# Tuning a minibinder against a SecDF head subdomain protein

The target was a SecDF P1 head subdomain domain-containing protein from Bacteroidales, possibly just one domain of it: MKLRPVIISILTIPLCGCSSHHKVAGWYPIASDTENTIIGESLVTIKDFEKVVLTTDTFTIDGKTVCQTLIQGKIKADRINDFADATEMMIGQRLGFVFNDSVIMAPQVNARIESGSFQIISPDTTLLRNIYNSINQEIKNN

The starting design was a 64-residue helical minibinder: MSLAEQLYEIVKPFEEKHRKNGELFIEKADRQGLEALLERALRYAEKGPEALIDFVDRQLIGMN

Folding the sequences together gives this model.
């Protein structure tokens, strides 16, 4: 007569926290103003990326050479028009790159983007390398 | 006339207009940022017109 009723069930339910849904990294609509709230479905995700390059641009400001590390990316040919149409609908609104459920940057869309070319900029070069490696791993696995 | 000189002639009237209007967004830092953007654009243009188009498009959601 030994019953062990309840405690295990409680622990297993939280372990079913596999119901937690992480957003696939990609470009998402972001609320206006002070919050970086993701307000809709992605326009494109890293599954739609054809190519990414981690690079450093150099240029001159006030007579000094500045180096900026960035990711340059290109959308797959069969999604370029979808991205162009979506960016046109979002002119004046914010589009954010999301990675590990964090908004990395959320610039305003200034015009329709016809070529499927984008960039990801951050002062955190370690973060950029992690993003680059994650995207390349996705591209290579598909 | 070089491509760099042509681009400068296009930008110059806008710079003069903003300076005369006393607009603070044409401060030294904003002008230097525009000059750096043009420097980068010319560098990509040397690689070909497709590279320039891609560069410009990348700025449309990467810079405001």
């Amino acid at each position: 007569m030994k019953l062990r009723p309840v405690i295990i069930s409680i622990l297993t339910i939280p372990l079913c926290g596999c119901s937690s849904h992480h957003k696939v990294a990609g470009w998402y609509p972001i609320a206006s103003d002070t919050e970086n709230t993701i307000i809709g479905e992605s326009l494109v995700t890293i599954k739609d990326f054809e190519k990414v390059v981690l690079t450093t641009d150099t240029f001159t400001i006030d007579g000094k050479t500045v180096c900026q590390t960035l990711i340059q990316g290109k959308i797959k040919a069969d999604r370029i028009n979808d991205f162009a149409d979506a960016t046109e609908m979002m002119i004046g609104q914010r589009l954010g790159f999301v990675f590990n459920d964090s908004v990395i940057m959320a610039p305003q869309v200034n015009a329709r983007i016809e070529s499927g070319s984008f960039q990801i900029i951050s002062p955190d070069t370690t973060l950029l390398r992690n993003i680059y490696n994650s995207i390349n791993q996705e591209i290579k696995n598909n | 006339m070089s491509l760099a000189e042509q681009l400068y002639e296009i930008v110059k009237p806008f710079e003069e207009k903003h300076r005369k209007n006393g607009e603070l967004f044409i401060e030294k830092a904003d002008r230097q940022g525009l000059e750096a953007l043009l420097e980068r654009a010319l560098r990509y243009a040397e690689k070909g017109p497709e590279a320039l188009i891609d560069f410009v498009d990348r700025q449309l959601i990467g810079m405001n």

The site combined strands and loops. Binder helix 3 lay against a strand carrying target Asp57 and Phe59, while helix 4 ran past target Lys74, Ser117 and Gln119 to the loop spanning Pro107 to Ser115. Both chains have an aspartate at position 57.

All structures and outcomes here were predicted by a model; none was measured in a lab.

## 1. Val11 and Ile61

Isoleucine in place of Val11 and leucine in place of Ile61 gave a predicted gain, and both were kept. Position 11, in helix 1, made no lasting target contact. On helix 4, Leu61 still touched target Trp27, Pro107 and Ile113 and added Leu95 and Val109. Fuller hydrophobic packing may have helped, though neither mutation was tried alone.

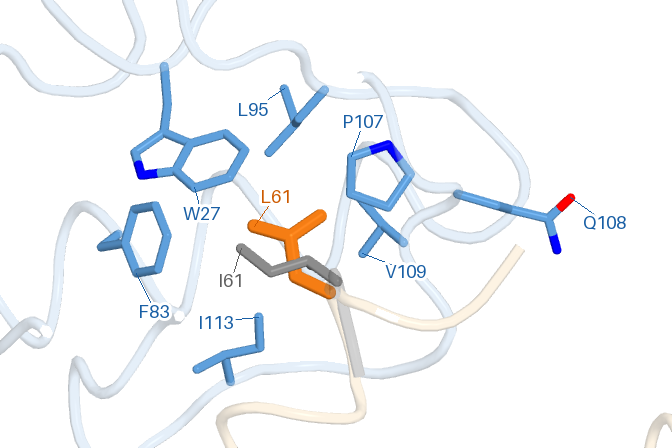
Leucine (orange) in place of Ile61 (gray), with target residues including Trp27, Leu95 and Val109 in blue. Dashes in these pictures mark polar contacts in a single prediction; some don't hold up in repeat predictions, and the text doesn't count them.

## 2. Asp57 and Leu60

With histidine in place of Asp57 and tyrosine in place of Leu60, predicted affinity was much lower. On helix 4, binder Asp57 had hydrogen-bonded to target Ser115, and Leu60 had rested on target Ala111 and Ile113. Rings may fit this loop poorly, but the model could not place the variant reliably.

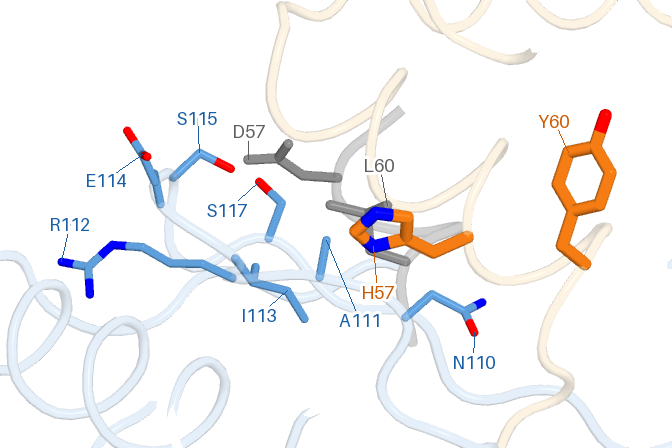
Histidine in place of Asp57 and tyrosine in place of Leu60, overlaid on the earlier pose near target Ala111, Ile113 and Ser115.

## 3. Arg40 and Leu61

Tyrosine in place of Arg40 and tryptophan in place of Leu61 brought a large predicted loss, leaving the pose uncertain. Arg40, on helix 3, had formed a salt bridge with target Asp57 and leaned on target Phe59. Tyrosine lacks that charge, and tryptophan may have crowded leucine's hydrophobic patch.

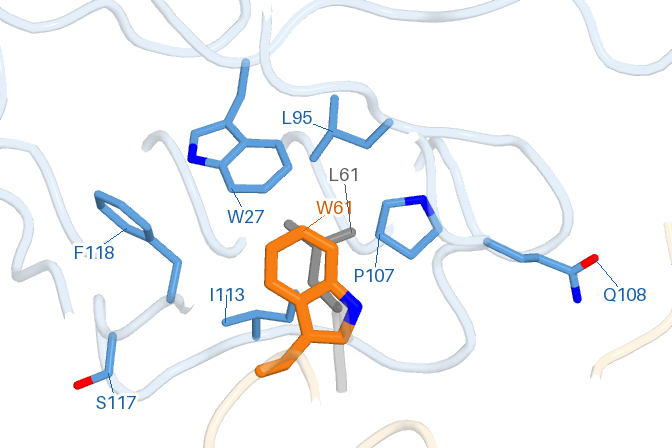
Tryptophan in place of Leu61, near target Trp27, Pro107 and Ile113.

## 4. Asn64

Glutamine in place of Asn64 left predicted affinity about the same, so design 1 remained the best design so far. The terminal asparagine had touched target Pro107, while the longer glutamine found no regular partner. That contact apparently mattered little.

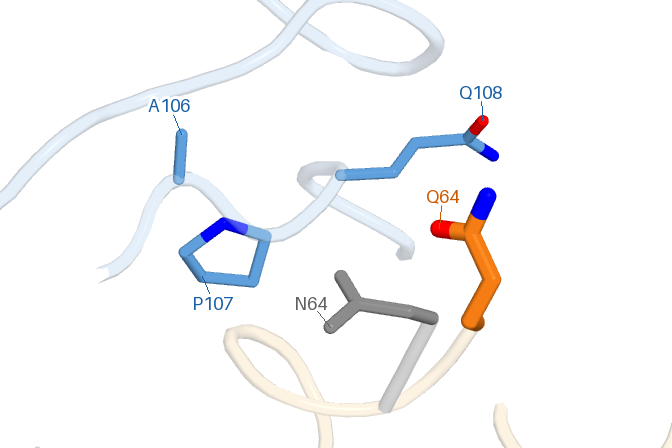
Glutamine in place of Asn64, near target Pro107 and Gln108.

## 5. Met1 and Arg40

Lysine in place of Met1 and histidine in place of Arg40 lowered predicted affinity sharply. Met1, at the binder's tip, had lain against target Ala111. Histidine is shorter than arginine and mostly neutral, so it probably could not sustain the salt bridge to target Asp57. No dependable pose emerged, and either mutation could be responsible.

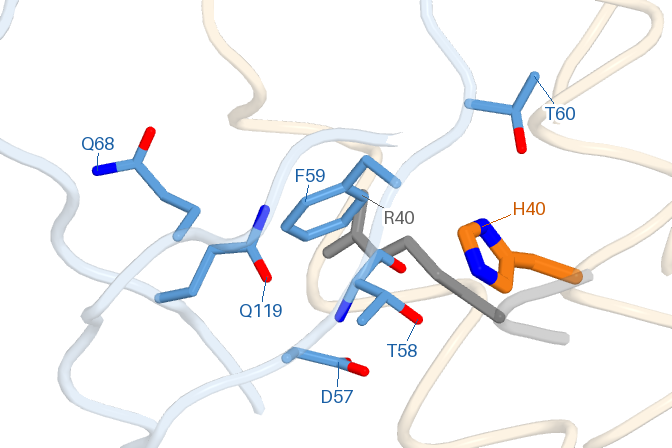
Histidine in place of Arg40, near target Asp57 and Phe59.

## 6. Tyr44 and Leu61

Phenylalanine in place of both Tyr44 and Leu61 produced a large predicted loss and an unresolved pose. Tyr44, on helix 3, had hydrogen-bonded to target Asp57 and Gln72, and phenylalanine lacks the necessary hydroxyl. At 61, a rigid ring may also have suited the patch around target Trp27 less well.

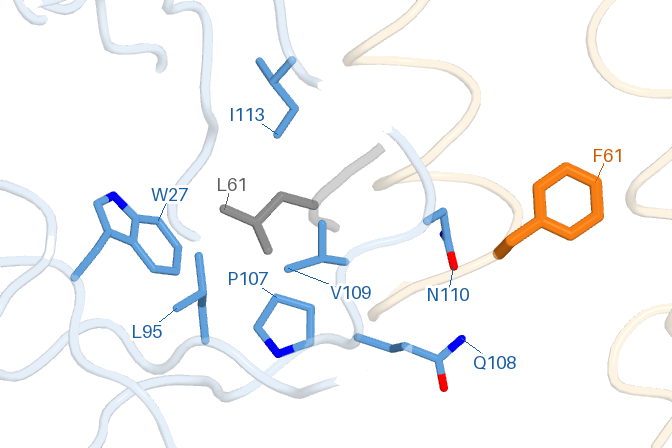
Phenylalanine in place of Leu61, overlaid on the earlier pose near target Trp27, Val109 and Ile113.

## 7. Glu39

With serine in place of Glu39, predicted affinity was lower. This helix 3 position still touched target Phe59 but lost its hydrogen bond to the backbone of target Thr60, probably because serine is too short. Binder Asn64 also came off target Pro107.

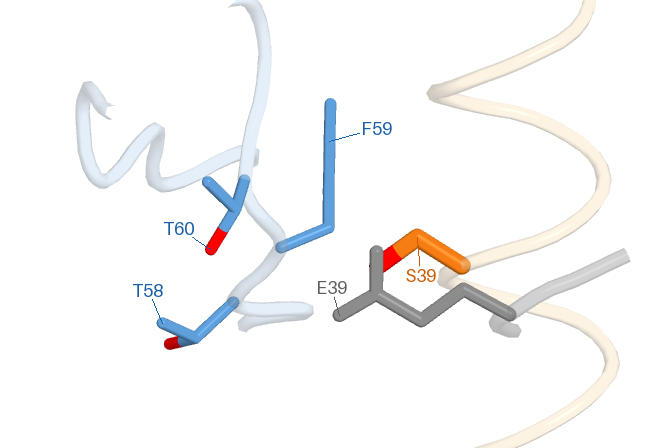
Serine in place of Glu39, beside target Thr58, Phe59 and Thr60.

## 8. Arg40 and Arg58

Leucine in place of Arg40 and glutamine in place of Arg58 led to a large predicted loss. Arg58, on helix 4, had stretched across target Gln72, Ser117, Phe118 and Gln119. Glutamine may cover less of that surface, and leucine cannot form a salt bridge with target Asp57. The new contacts were too uncertain to read.

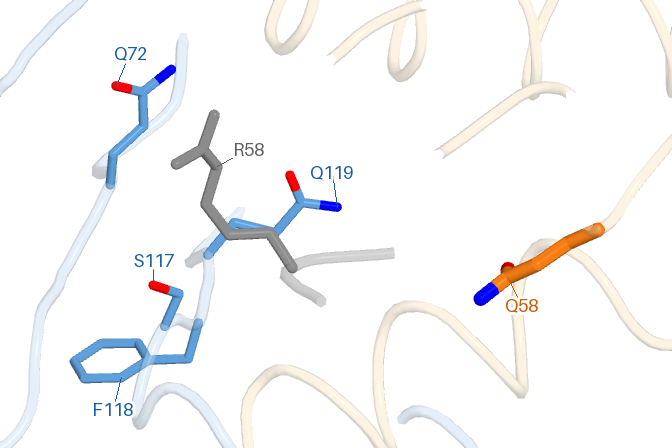
Glutamine in place of Arg58, overlaid on the earlier pose near target Gln72, Phe118 and Gln119.

## 9. Arg58 and Gln59

This design put phenylalanine in place of Arg58 and methionine in place of Gln59, and predicted affinity was far lower. Binder Gln59 had hydrogen-bonded to target Gln119, as had the backbone of Arg58. Nonpolar replacements plausibly suit this largely polar surface badly, although there was no trustworthy pose to check.

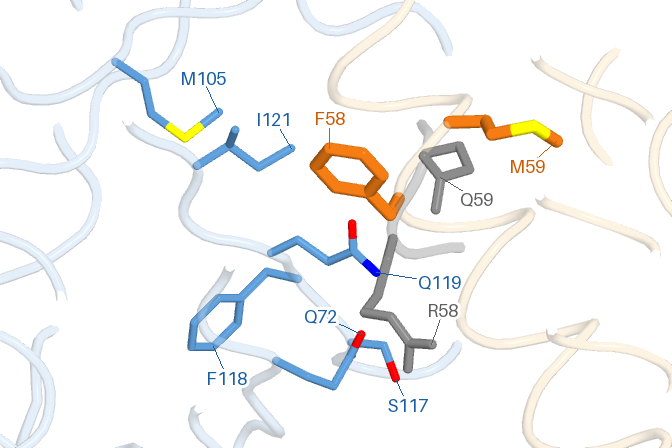
Phenylalanine in place of Arg58 and methionine in place of Gln59, near target Gln72, Ser117 and Gln119.

## 10. Arg43 and Asn64

Lysine in place of Arg43 and glutamine in place of Asn64 yielded a predicted gain, making this the best design so far. Lys43, on helix 3, preserved a hydrogen bond to the backbone of target Thr58, and binder Glu39 gained one to target Thr60. Gln64 again let go of target Pro107. Since it was neutral alone, Lys43 probably contributed, by itself or in combination.

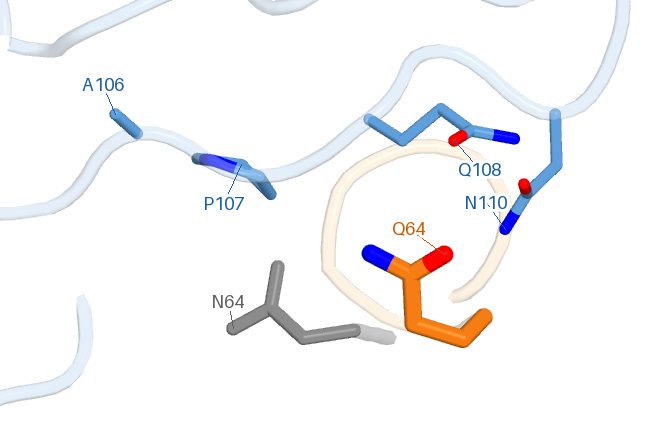
Glutamine in place of Asn64, near target Pro107, Gln108 and Asn110.

## 11. Lys17

Leucine in place of Lys17 made essentially no difference to predicted affinity and was not kept. Neither side chain engaged the target consistently from helix 2. Binder Glu39 lost its new bond to target Thr60, suggesting that this bond alone did not explain the previous gain.

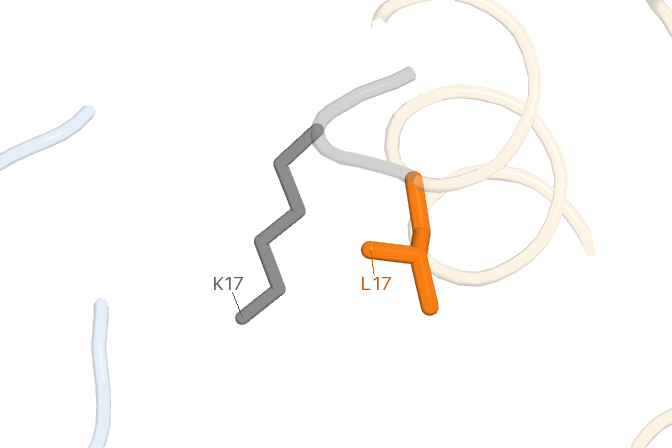
Leucine in place of Lys17, with the old binder overlaid on the new pose and no target residue close enough to draw.

## 12. Tyr44 and Asp57

With lysine in place of Tyr44 and histidine in place of Asp57, the predicted loss was large and the binder's placement unclear. Lysine could in principle pair with target Asp57, but it lacks the ring that had rested there. Histidine, meanwhile, may have disrupted the binder aspartate's hydrogen bonds to target Ser115.

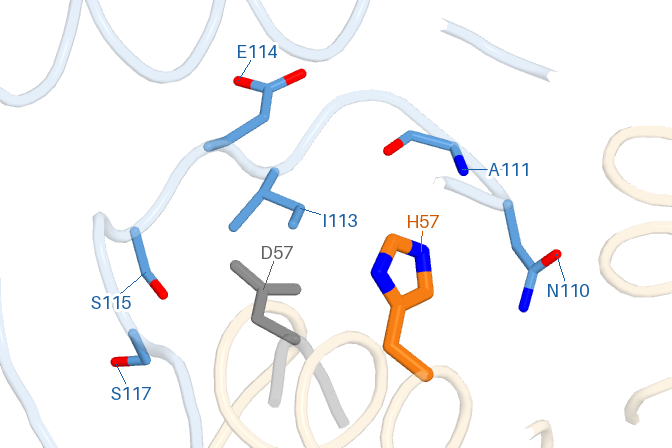
Histidine in place of binder Asp57, overlaid on the earlier pose near target Ile113, Glu114 and Ser115.

## 13. Leu61 and Met63

Isoleucine in place of Leu61 and leucine in place of Met63 sent predicted affinity much lower. Position 61 lost target Leu95 and Val109, and tail residue 63 gave up its backbone hydrogen bond to target Asn110. The pose shifted: binder Leu60 gained a backbone bond to Asn110, but Gln32 and Glu39 lost bonds to target Asp62 and Thr60, respectively. These scattered losses may have added up.

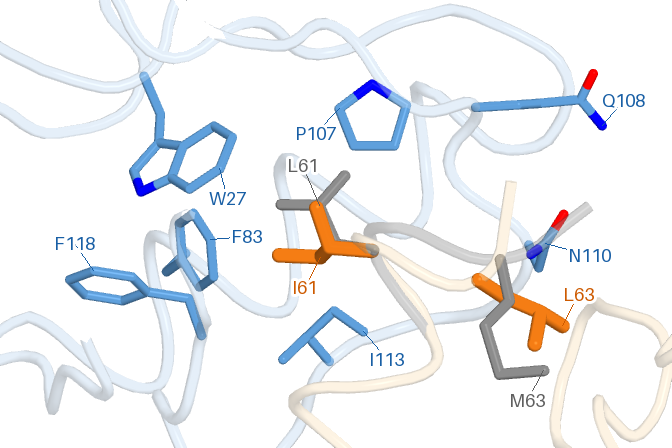
Isoleucine in place of Leu61 and leucine in place of Met63, near target Trp27, Pro107 and Asn110.

## 14. Arg58 and Gln59

Glutamate in place of both Arg58 and Gln59 caused a large predicted loss, with no credible pose. The original pair had gripped the strand around target Gln119. Added negative charge may be unwelcome on a helix already carrying Asp54 and Asp57, and arginine's long reach was gone too.

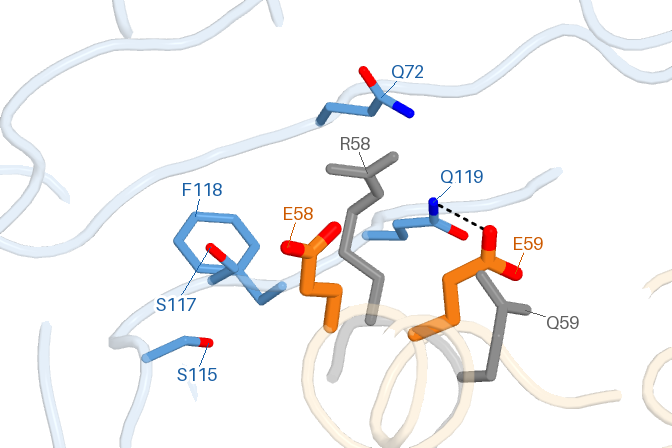
Glutamate in place of Arg58 and Gln59, near target Gln72, Ser117 and Gln119.

## 15. Lys17 and Tyr44

Tyrosine in place of Lys17 and tryptophan in place of Tyr44 left predicted affinity far lower and the pose in doubt. Position 17 had tolerated leucine, so suspicion falls on 44. Tryptophan is bulkier than tyrosine and probably could not reproduce its hydrogen bonds to target Asp57 and Gln72.

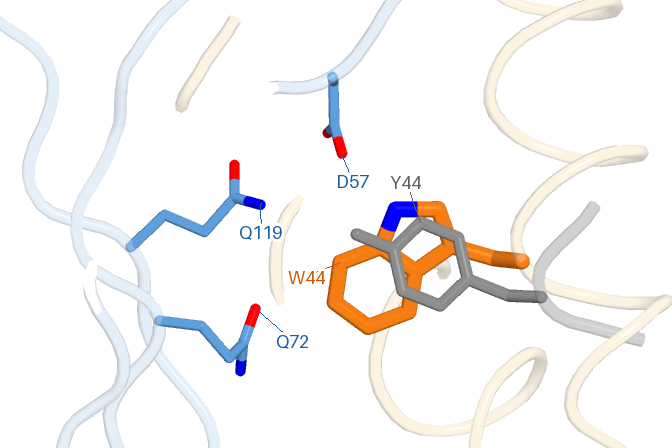
Tryptophan in place of Tyr44, near target Asp57, Gln72 and Gln119.

## 16. Gly62

Glutamine in place of Gly62 gave a predicted gain over design 10 and was carried forward. At the end of helix 4, glycine had only grazed the target. Glutamine hydrogen-bonded to target Asn110 and paired backbone to backbone with target Gln108. As the pose shifted, binder Met63 settled on target Met105 and Pro107, though Leu61 left target Leu95. A better hold on the loop likely outweighed the lost packing.

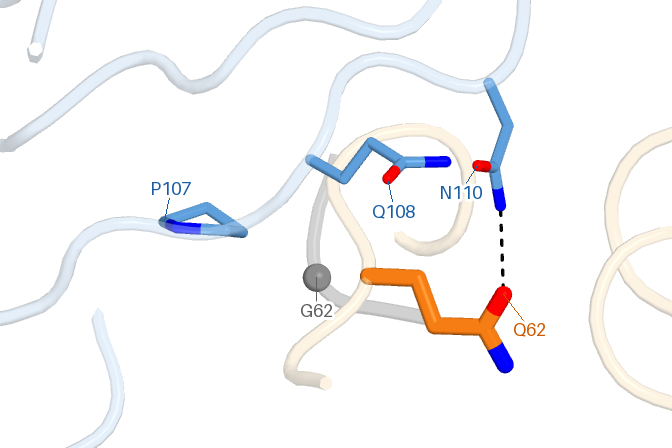
Glutamine in place of Gly62, beside target Pro107, Gln108 and Asn110.

## 17. Arg31 and Leu61

With lysine in place of Arg31 and isoleucine in place of Leu61, predicted affinity was much higher, and both were kept. Position 31, in helix 2, had no stable target partner before or after. Ile61 stayed on target Ile113 but traded Trp27, Pro107 and Val109 for Phe83 and Phe118.

The binder shifted, bringing its Lys17, Asn21 and Lys28 against target Glu114, Arg112 and Asn110, respectively, while its Gln32 and Ala36 lost their contacts. Isoleucine at 61 had accompanied a large predicted loss in design 13, so its value seems to depend on its neighbours and the pose. Neither mutation can take sole credit.

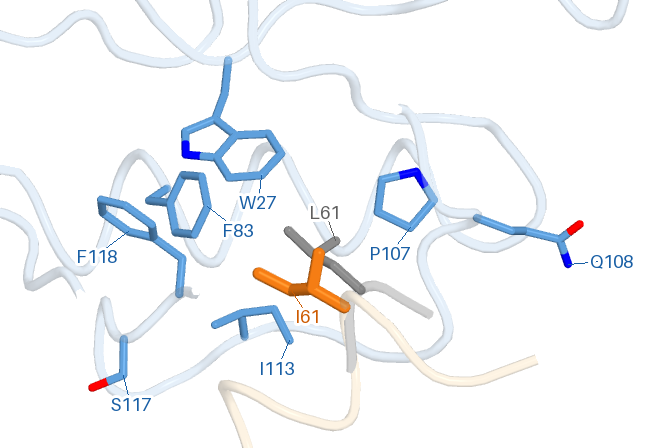
Isoleucine in place of Leu61, near target Phe83, Ile113 and Phe118.

## 18. Ile10 and Asp30

Leucine in place of Ile10 and glutamate in place of Asp30 brought a predicted gain, giving a new best design so far. Neither position, in helices 1 and 2, held on to the target, so contacts do not explain the result. Both replacements generally favor helices and may have steadied the fold.

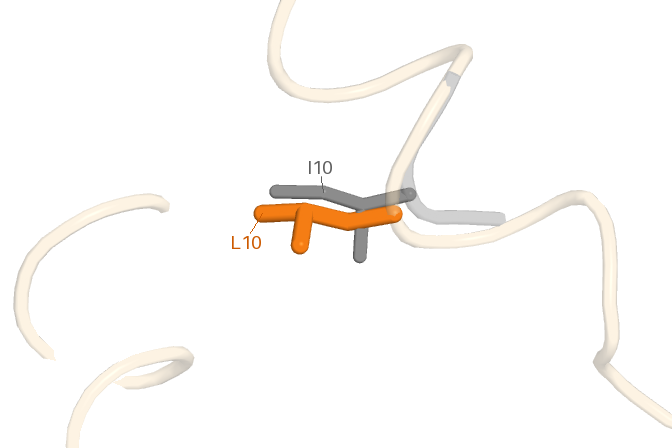
Leucine in place of Ile10, with no target residue close enough to draw.

## 19. Asp54 and Asp57

Lysine in place of Asp54 and glutamate in place of Asp57 resulted in a large predicted loss. Asp54, on helix 4, had formed a salt bridge with target Lys74, which lysine would be expected to repel. The binder adopted a different pose, with Lys54 unpartnered. Position 57 left the backbone of target Glu114 and Ser115 for target Ile61, close to the like charge of target Asp62.

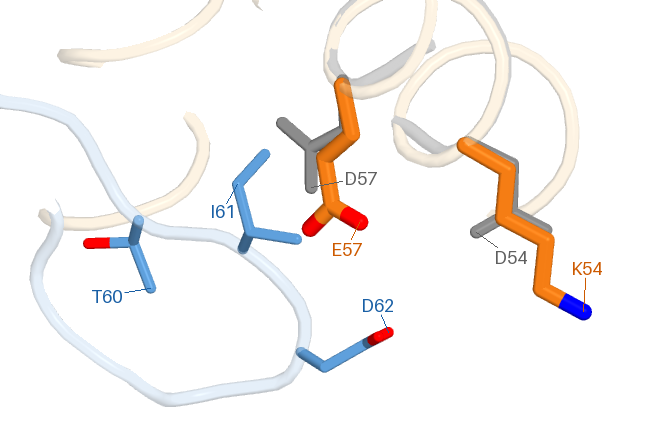
Lysine in place of Asp54 and glutamate in place of Asp57, with the old binder overlaid on the new pose near target Thr60, Ile61 and Asp62.

## The final design

Design 18 was the best overall, with predicted affinity far higher than at the start and a confidently modelled interface: MSLAEQLYELIKPFEEKHRKNGELFIEKAEKQGLEALLERALKYAEKGPEALIDFVDRQLIQMQ

It carried Leu10, Ile11, Glu30, Lys31, Lys43, Gln62 and Gln64, with position 61 back at its original isoleucine.

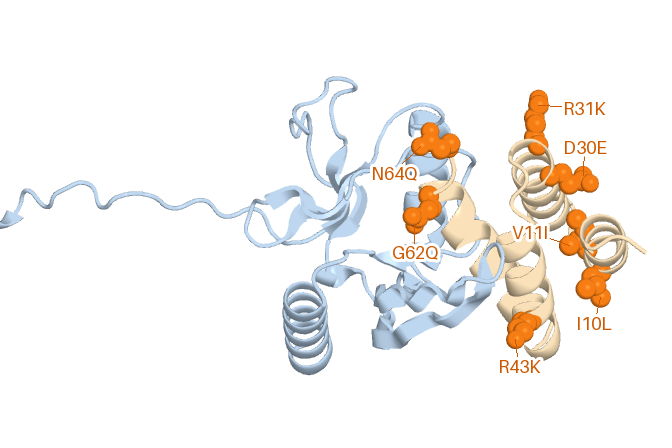
The final complex, with the target pale blue, the binder pale orange and side chains that differ from the start as orange spheres.

## What this target wants

On binder helix 3, the predictions favor positively charged Arg40 against target Asp57 and Phe59, and the hydroxyl of Tyr44 toward target Gln72. On helix 4, they favor acidic Asp54 beside target Lys74, short Asp57 accepting hydrogen bonds from the target's Ser115 loop, and long, polar Arg58 and Gln59 around target Gln119. These positions changed only in paired mutations, so their individual importance is inferred.

Along the target loop, the predictions favor aliphatic side chains: leucine at binder position 60, and leucine or isoleucine at 61 depending on the pose. They also prefer glutamine to glycine at 62, and the best pose brought polar residues of helix 2 against this loop.

The modelled losses argue against aromatic rings at binder positions 60 and 61, replacing Tyr44, and removing or reversing the charges at 40, 54, 57 and 58.